# Designing a nanobody against a nucleotidyltransferase domain protein

Target, a nucleotidyltransferase domain-containing protein from an Omnitrophica bacterium: MLKTEAPIGQIVNEVADFLSKYIKVNKLILFGSYGSGNPSKESDFDIAVISEDLEKMTILERMKLFSKAAILVDSRVELKGFGRSEFLKPEKASLLKMIKEEGKVVYSD

Starting nanobody (VHH): QVQLVESGGGLVQVGGSLRLSCVVSGSDFSLYSVGWYRQAPGKRREMVADIYRNGGTFYAGSVKGRFTISRDNAKKTSYLQMNNVKPEDTGVYYCRLNFNKPYWGQGTQVTVSS

Computed backbone of the complex, before any changes:
């Protein structure tokens, strides 16, 4: 049986390394498949990207960068970007607030 | 333990070609991305090219179109084919194995002469 999967820790490090070519990565936070209830073997790796540089990027620029990361690193990666300032003071009842309180920090600068 | 050994460096004339090799031992090579970096005297080490587990590649703008990174998982080896070299390509070239932290080789010197 061929091994076709890298461990999540390896994937996180590769995501951080790739993104760092373009932006300063402050944190990567793994948040689970909370919307789907329970991840399957083909579930996405939902990773929040906290970066001060994302505040300067258009939505299209972010989408292009994150798509390239998924293509190069692992197609199961799904990235959601957040600015550093909004991470410090997230809106009530927001996805970001849930990520900050319940997510697992898997990379920090 | 993981060891990376670069080879293939040397003197090359401007416009010429050179192929660098990085042999990795002590690891399951197929599970890792591989990078090539270089450092010129008095400068910081800079990324040159990366090749990912799925074979996807990324190049620094200064070498795109001239250099080609590749890998052979059976031989646990990454190659950097350097074509149309320029004086600014002079430096020590390192391979890097990206895991939970970086592993580096000792480097191989490339010198571009006119």
């Amino acid at each position: 049986m061929l091994k076709t999967e890298a461990p999540i820790g390896q994937i996180v490090n590769e995501v951080a390394d790739f993104l760092s070519k373009y932006i300063k990565v402050n944190k990567l936070i793994l948040f689970g498949s909370y919307g789907s209830g329970n991840p399957s073997k083909e579930s996405d790796f939902d990773i929040a990207v906290i970066s001060e540089d994302l505040e300067k990027m258009t939505i299209l620029e972010r989408m292009k960068l994150f798509s390239k990361a998924a293509i190069l690193v692992d197609s199961r990666v799904e990235l959601k970007g957040f600015g550093r300032s909004e991470f410090l003071k997230p809106e009530k009842a927001s996805l970001l607030k849930m990520i900050k309180e319940e997510g697992k920090v898997v990379y920090s600068d | 333990q993981v060891q990376l050994v670069e080879s293939g460096g040397g003197l090359v004339q401007v416009g010429g070609s050179l192929r660098l090799s990085c042999v990795v031992s002590g690891s399951d090579f197929s599970l890792y991305s591989v990078g090539w970096y270089r450092q010129a005297p008095g400068k910081r080490r800079e990324m040159v090219a990366d090749i990912y587990r799925n074979g996807g590649t990324f190049y620094a703008g200064s070498v795109k179109g001239r250099f080609t990174i590749s890998r052979d998982n059976a031989k646990k080896t990454s190659y950097l084919q350097m074509n149309n070299v320029k004086p600014e390509d002079t430096g020590v070239y390192y391979c890097r194995l990206n895991f939970n932290k970086p592993y580096w080789g000792q480097g191989t010197q490339v010198t571009v002469s006119s």

The site is mostly helical. One stretch of the target presents Gln10, Asn13, Glu14, Asp17 and Lys21 alongside nonpolar Ile11, Phe18 and Tyr22. Another contributes Lys68, Ile71, Leu72 and Val73, and Ala6 lies in a loop. Numbering is sequential along each chain, without an antibody numbering scheme.

All structures and binding outcomes here are computer predictions, not measurements. Each round edits the current lead, initially the starting nanobody. Residues belong to the binder unless marked as the target's.

## Round 1

Which is predicted to bind more tightly, Tyr52Glu + Phe99Leu or the current lead?

Result: The lead, by far. In CDR2, Tyr52 rests against target Leu72 and Val73, while the backbone of Phe99 in CDR3 hydrogen-bonds to target Asn13. The variant has no reliable pose. Placing a charge against nonpolar side chains is a plausible cause, though the edits are not separated.

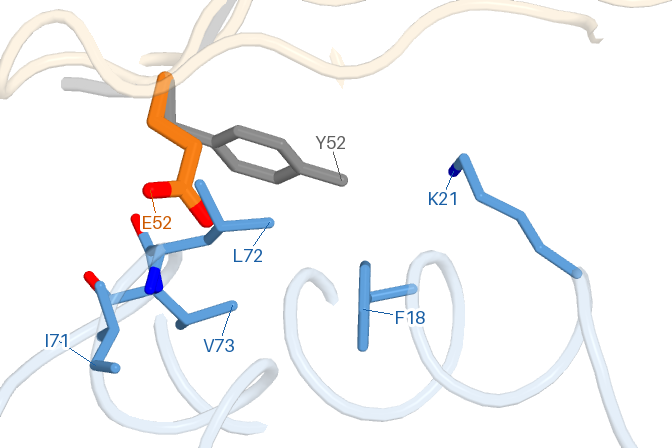
Tyr52Glu overlaid on the earlier pose near target Phe18, Leu72 and Val73, with the old side chain gray, the new one orange and target residues blue. The close-ups each come from a single predicted structure, whose polar contacts are dashed; the description keeps to bonds found in a majority of the models.

## Round 2

Does Ser33Arg improve predicted recognition of the target?

Result: No, it worsens sharply. Ser33 in CDR1 hydrogen-bonds to target Glu14 through both backbone and side chain. Arginine could in principle pair with that acid, yet no convincing complex emerges, perhaps because it is too long for the space.

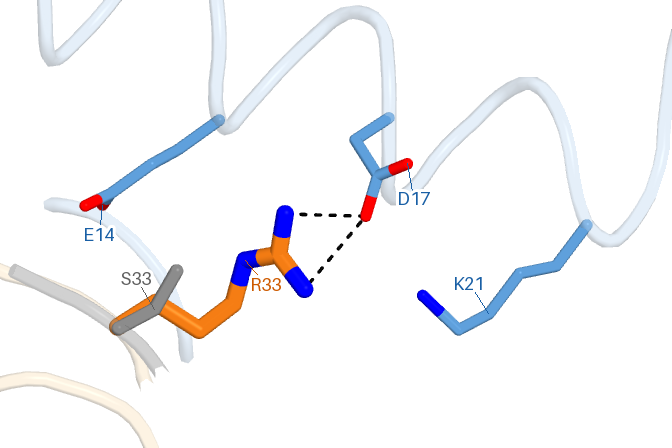
Ser33Arg with target Glu14, Asp17 and Lys21.

## Round 3

Is Asn98Thr predicted to be a poorer binder than the current lead?

Result: Yes, poorer. This CDR3 position keeps its backbone hydrogen bond to target Gln10, and threonine adds packing against target Asn13. These contacts do not explain the decline.

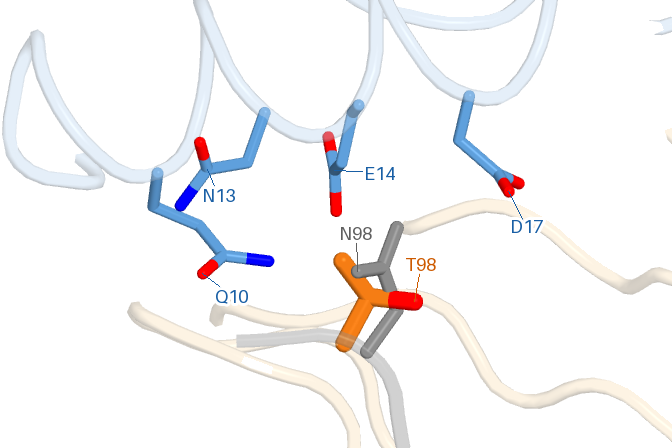
Asn98Thr with target Gln10, Asn13, Glu14 and Asp17.

## Round 4

Which should bind more tightly in the model, Leu31Asp or the current lead?

Result: Neither; they look equivalent, and the lead stays. Leu31 in CDR1 only grazes target Gln10 and Glu14, whereas aspartate packs against that glutamine. Tyr52 gains contact with target Asp17 and Phe18, but Arg53 loses its salt bridge to target Asp74 and Ser33 its backbone hydrogen bond. Gains and losses may cancel.

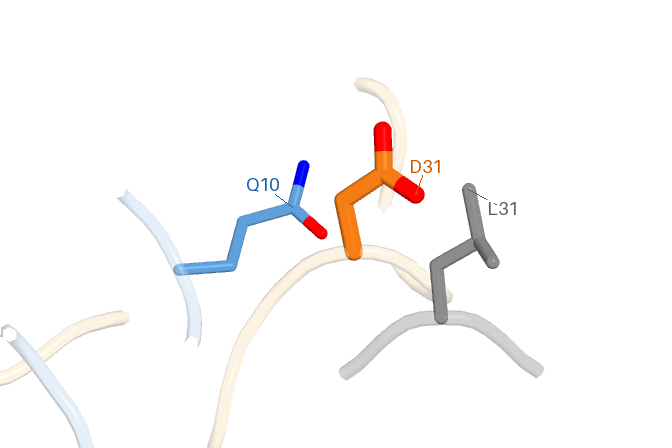
Leu31Asp with target Gln10.

## Round 5

Does Gly56Asn + Asn98Leu improve predicted recognition?

Result: Yes, and both edits carry forward. Gly56 in CDR2 scarcely reaches target Leu72. Asparagine packs against it and takes over Asn54's hydrogen bond to the backbone of target Ile71. Leu98 keeps the backbone bond to target Gln10 and adds packing on target Glu14 and Asp17, presumably along their carbon stems. Either edit, or both, could be responsible.

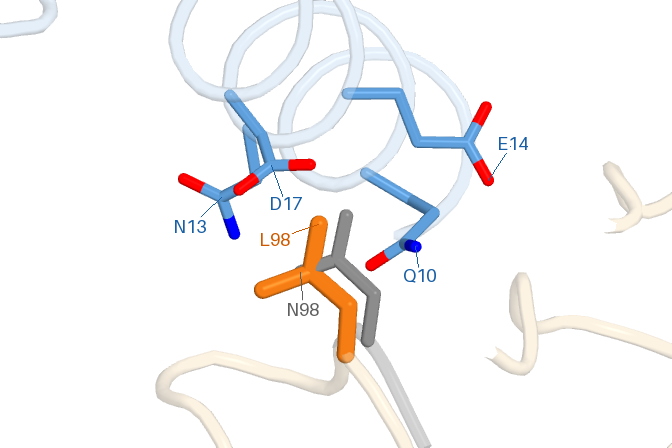
Asn98Leu with target Gln10, Asn13, Glu14 and Asp17.

## Round 6

Is Asp50Asn + Tyr52Gly expected to bind less well than the current lead?

Result: Yes, much less well. Asp50 in CDR2 forms a salt bridge with target Lys21, despite lying near the like-charged target Asp17. With that charge and the Tyr52 ring gone, the nanobody docks differently: Asn50 meets target Ala6, Gln10 and Asn13, and Gly52 hardly touches the target. The pair probably removes support for the original pose.

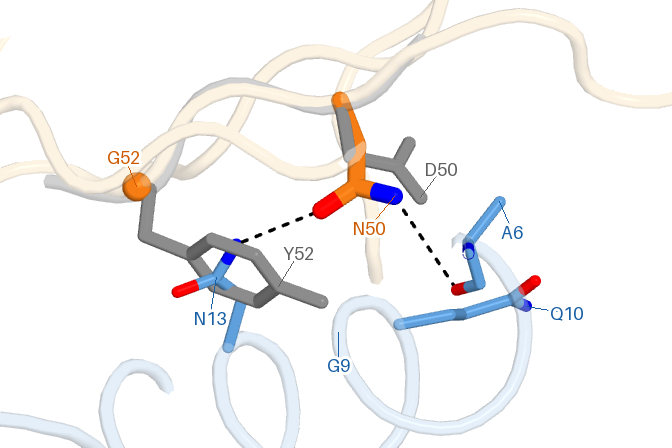
Asp50Asn + Tyr52Gly, with the old binder overlaid on the new pose, near target Ala6, Gly9, Gln10 and Asn13.

## Round 7

Between Tyr32Ile and the current lead, which has the tighter predicted binding?

Result: Neither, so the lead stays. Tyr32 in CDR1 packs on target Gln10, which isoleucine only brushes. Ser33 and Leu98 lose backbone hydrogen bonds, while Asn56 gains a bond to the backbone of target Leu72. The ring at position 32 appears dispensable.

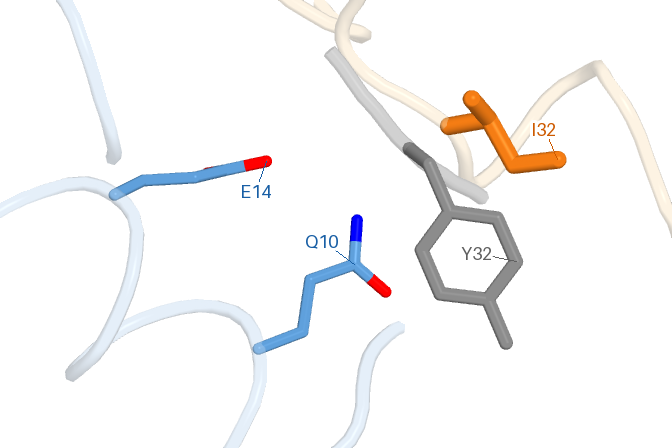
Tyr32Ile with target Gln10 and Glu14.

## Round 8

Does Tyr32Phe + Asn54Ile improve modelled recognition?

Result: No; it is essentially unaffected, and neither edit is kept. Phenylalanine preserves the packing on target Gln10. Isoleucine in CDR2 cannot make Asn54's hydrogen bonds to the backbone of target Leu72 and Val73, but Asn56 picks up the bond to that leucine, which may compensate.

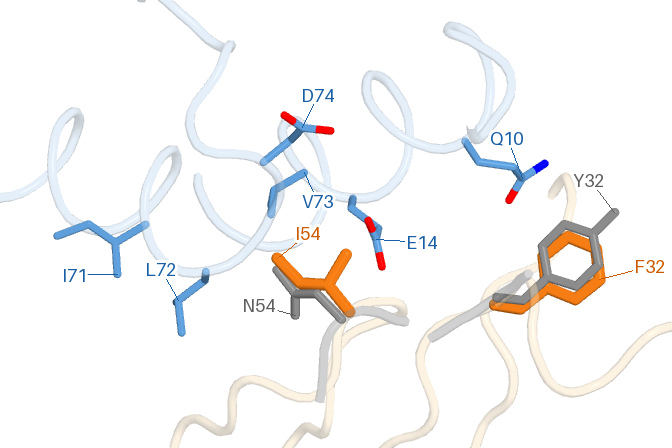
Tyr32Phe + Asn54Ile with target Gln10, Glu14 and Ile71 through Asp74.

## Round 9

Is Asn56Asp a poorer predicted binder than the current lead?

Result: Yes, far poorer, with no dependable pose. Asn56 hydrogen-bonds to the backbone of target Ile71 and packs on target Leu72. Aspartate has a similar shape but lacks the amide donor. Since the starting design manages with glycine here, the likelier problem is a negative charge beside backbone carbonyls and a nonpolar side chain.

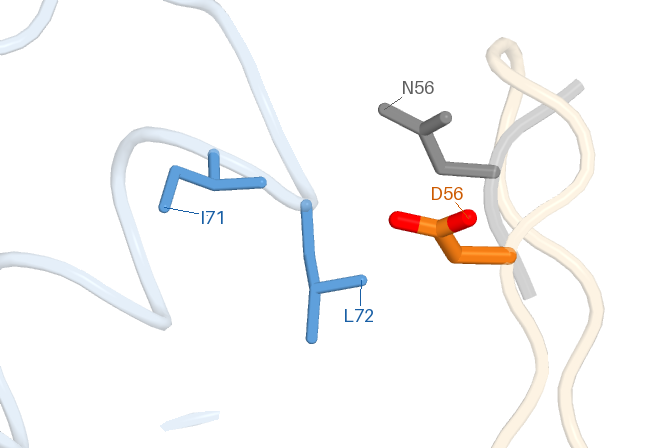
Asn56Asp with target Ile71 and Leu72.

## Round 10

Which is computed to bind more tightly, Ser33Ile or the current lead?

Result: Ser33Ile, which becomes the lead. Isoleucine keeps the packing on target Glu14 without serine's backbone hydrogen bond. Leu31 gains a backbone bond to target Gln10 and Asn54 bonds to the backbone of target Ile71, while Asn56 loses its contacts and Tyr52 leaves target Val73. A compact nonpolar side chain may fill this space better than serine, without arginine's length and charge.

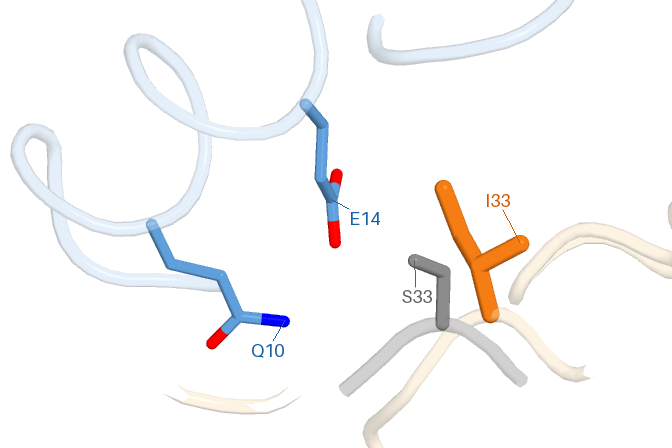
Ser33Ile with target Gln10 and Glu14.

## Round 11

Does Tyr32Arg + Arg53Val improve predicted recognition?

Result: No, it becomes much worse. Arg53 in CDR2 links both target stretches, with a salt bridge to Glu14 and a hydrogen bond to the Val73 backbone. Valine packs on target Gln10 and Glu14 and bonds to the latter through its backbone, but replaces neither arginine interaction. Arg32 makes little contact. Position 32 has tolerated other edits, so suspicion falls on losing Arg53, though the new charge may contribute.

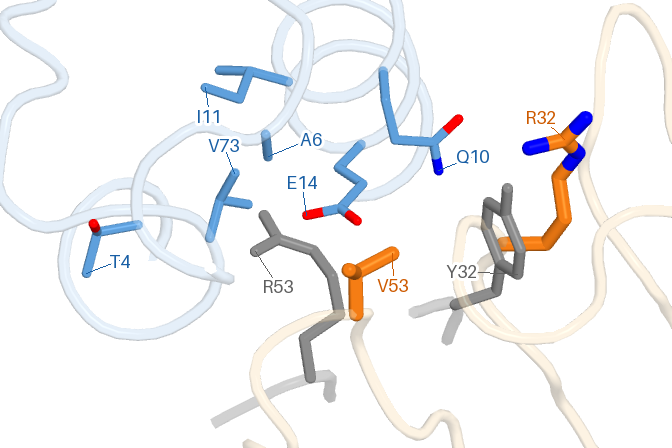
Tyr32Arg + Arg53Val with target Gln10, Glu14 and Val73.

## Round 12

Is Arg96Lys + Phe99Tyr expected to be a poorer binder than the current lead?

Result: Yes, poorer. In CDR3, lysine retains Arg96's salt bridge to target Asp17 and avoids its close approach to the positive target Lys21. Tyr99, however, loses the backbone hydrogen bond to target Asn13. That loss, or lysine's more limited hydrogen bonding, could explain the drop.

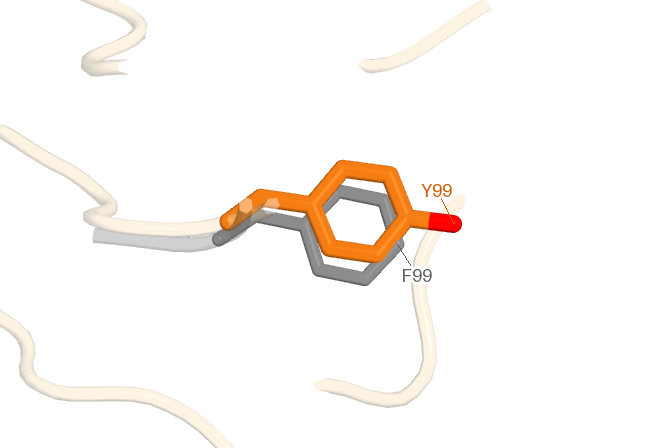
Phe99Tyr, with no target residue close enough to be drawn.

## Round 13

Which has the stronger predicted binding, Tyr52Ile + Leu98His or the current lead?

Result: The lead, by a wide margin; the variant finds no credible pose. In the lead, Tyr52 packs on target Leu72, and Leu98 on target Glu14 and Asp17. Isoleucine is shorter than tyrosine and histidine more polar than leucine, so either patch could be disrupted.

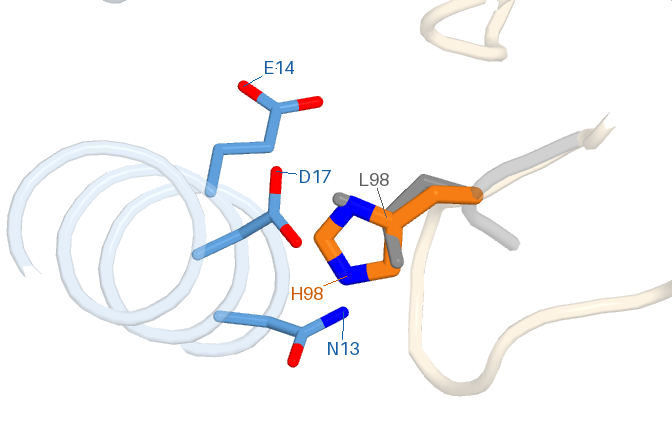
Leu98His overlaid on the earlier pose, with target Asn13, Glu14 and Asp17.

## Round 14

Does Arg96Leu improve computed recognition?

Result: No, it deteriorates greatly, and no reliable pose remains. Leucine removes any repulsion from target Lys21 but also the salt bridge to target Asp17. This single edit suggests that the salt bridge matters much more.

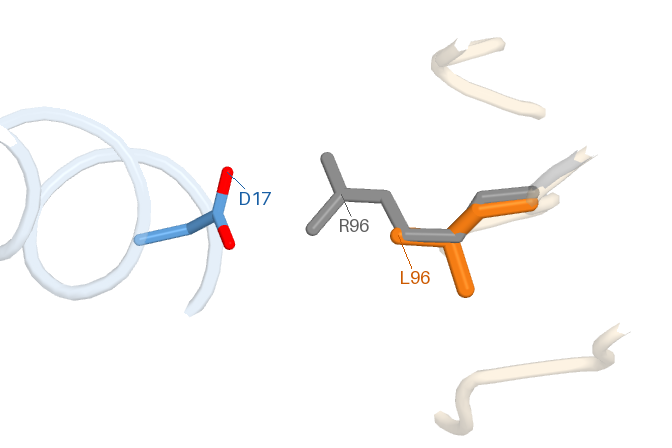
Arg96Leu overlaid on the earlier pose, with target Asp17.

## Round 15

Is Thr57Ala + Phe58Leu a poorer predicted binder than the current lead?

Result: No, it is better, and both CDR2 edits carry forward. Position 57 only skims target Leu72 before and after. Phe58 contacts target Phe18, Lys21, Tyr22, Lys68 and Leu72; leucine gives up the tyrosine and Lys68, while Tyr52 regains target Val73. The smaller side chain may let the loop settle more comfortably.

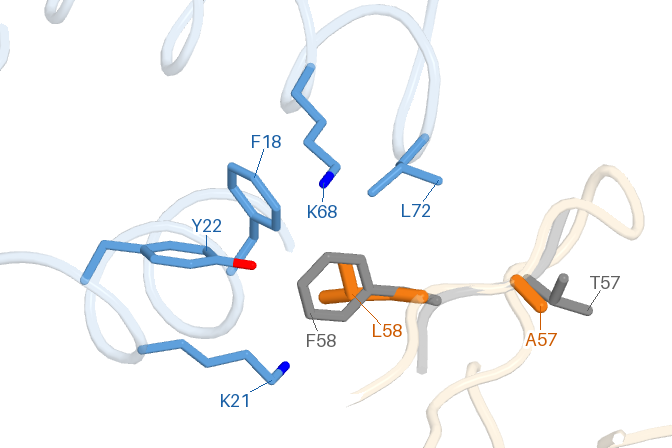
Thr57Ala + Phe58Leu with target Phe18, Lys21, Tyr22, Lys68 and Leu72.

## Round 16

Which is modelled to bind more tightly, Ala57Thr + Asn100His or the current lead?

Result: Neither, and the lead stays. With old or new side chains, position 57 just brushes target Leu72, and position 100 in CDR3 target Asn13. Restoring threonine at no apparent cost points to Leu58 as the source of the previous gain, though His100 prevents a clean test.

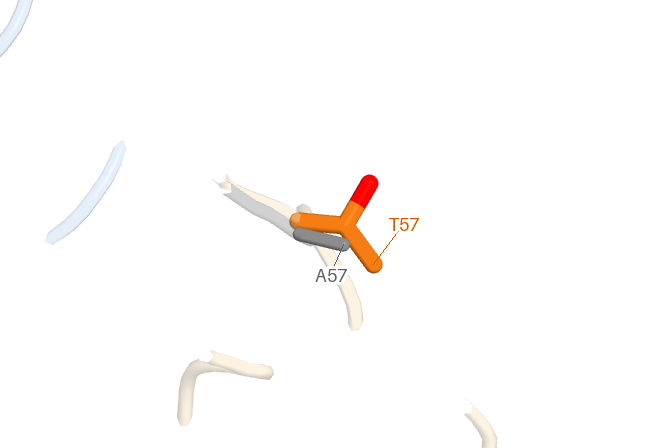
Ala57Thr, with no target residue near enough to be drawn.

## Round 17

Does Asp50Glu + Tyr52Val improve predicted recognition?

Result: No, it is far worse, with no trustworthy pose. Glutamate keeps the charge that pairs with target Lys21, but its extra length could bring it nearer target Asp17. Valine may be too short to cover target Leu72 and Val73 as Tyr52 does.

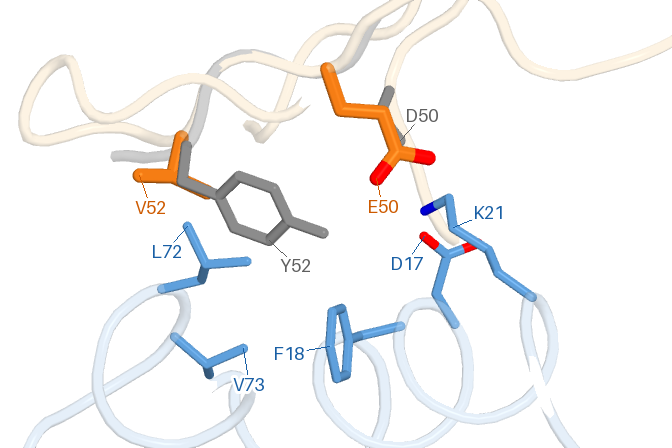
Asp50Glu + Tyr52Val overlaid on the earlier pose, with target Asp17, Lys21, Leu72 and Val73.

## Round 18

Is Tyr32Pro + Leu58Tyr predicted to bind less well than the current lead?

Result: Yes, far less well. Tyr58 extends leucine's contacts to target Tyr22 and Lys68, even hydrogen-bonding to the tyrosine. Yet Pro32 loses the packing on target Gln10, and Leu31 and Phe99 lose their backbone bonds to the target. Proline may distort CDR1, or the larger ring may shift the binder.

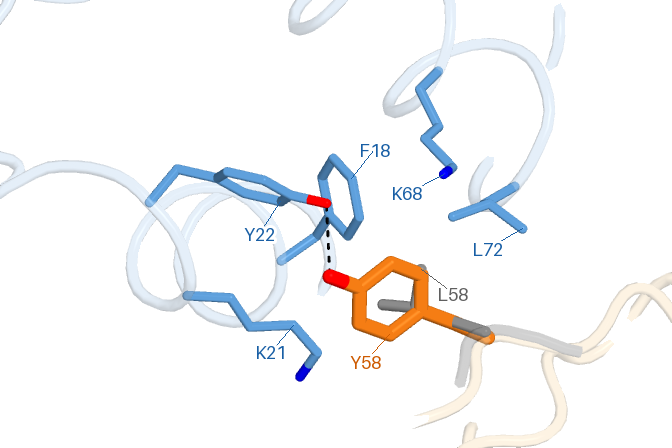
Leu58Tyr with target Phe18, Lys21, Tyr22, Lys68 and Leu72.

## Round 19

Which is expected to bind more tightly, Phe99Lys + Lys101Arg or the current lead?

Result: Neither, so the lead stays. Lys99 preserves the backbone hydrogen bond to target Asn13, suggesting that the main chain matters most here. Position 101 in CDR3 makes no consistent target contact with either residue.

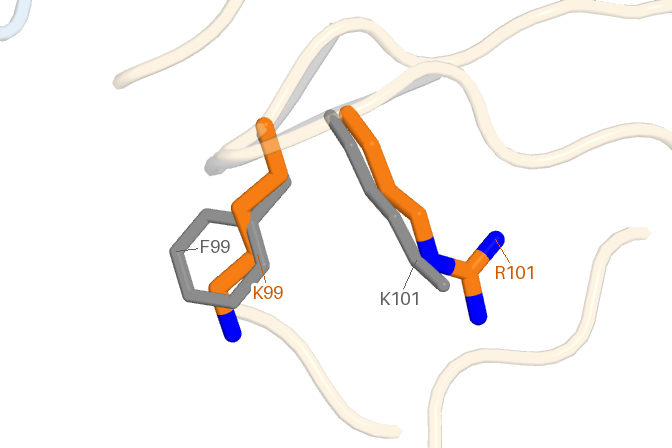
Phe99Lys + Lys101Arg, with no target residue close enough to be drawn.

## The best design

The round 15 design carries Ser33Ile + Gly56Asn + Thr57Ala + Phe58Leu + Asn98Leu. It is predicted to bind far better than the start, with a confidently modelled interface.

Final sequence: QVQLVESGGGLVQVGGSLRLSCVVSGSDFSLYIVGWYRQAPGKRREMVADIYRNGNALYAGSVKGRFTISRDNAKKTSYLQMNNVKPEDTGVYYCRLLFNKPYWGQGTQVTVSS

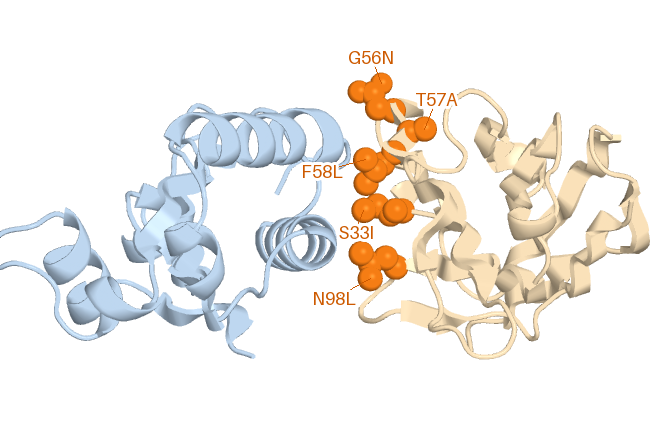
The final complex, with the target pale blue, the binder pale orange and side chains that differ from the start as orange spheres.

## What this target wants

The predictions favor charged partners for the target's charged helix face: Arg96 for target Asp17, Arg53 for target Glu14 and Asp50 for target Lys21, against which framework Met47 also packs. Only position 96 is tested alone.

They also favor medium-sized nonpolar side chains: Ile33 against target Glu14 and, on evidence from paired edits, Leu98 against target Glu14 and Asp17 and Leu58 against target Phe18, Lys21 and Leu72. Tyr52 covers target Leu72 and Val73, and every variant replacing it fares far worse, although each carries a second edit.

Positions 31 and 99 supply backbone hydrogen bonds and tolerate some side-chain change, as do 32, 54, 57, 100 and 101. The predictions argue against arginine at 33, aspartate at 56, leucine at 96 and threonine at 98, and less directly against proline at 32. Extra contacts alone do not reliably improve predicted binding.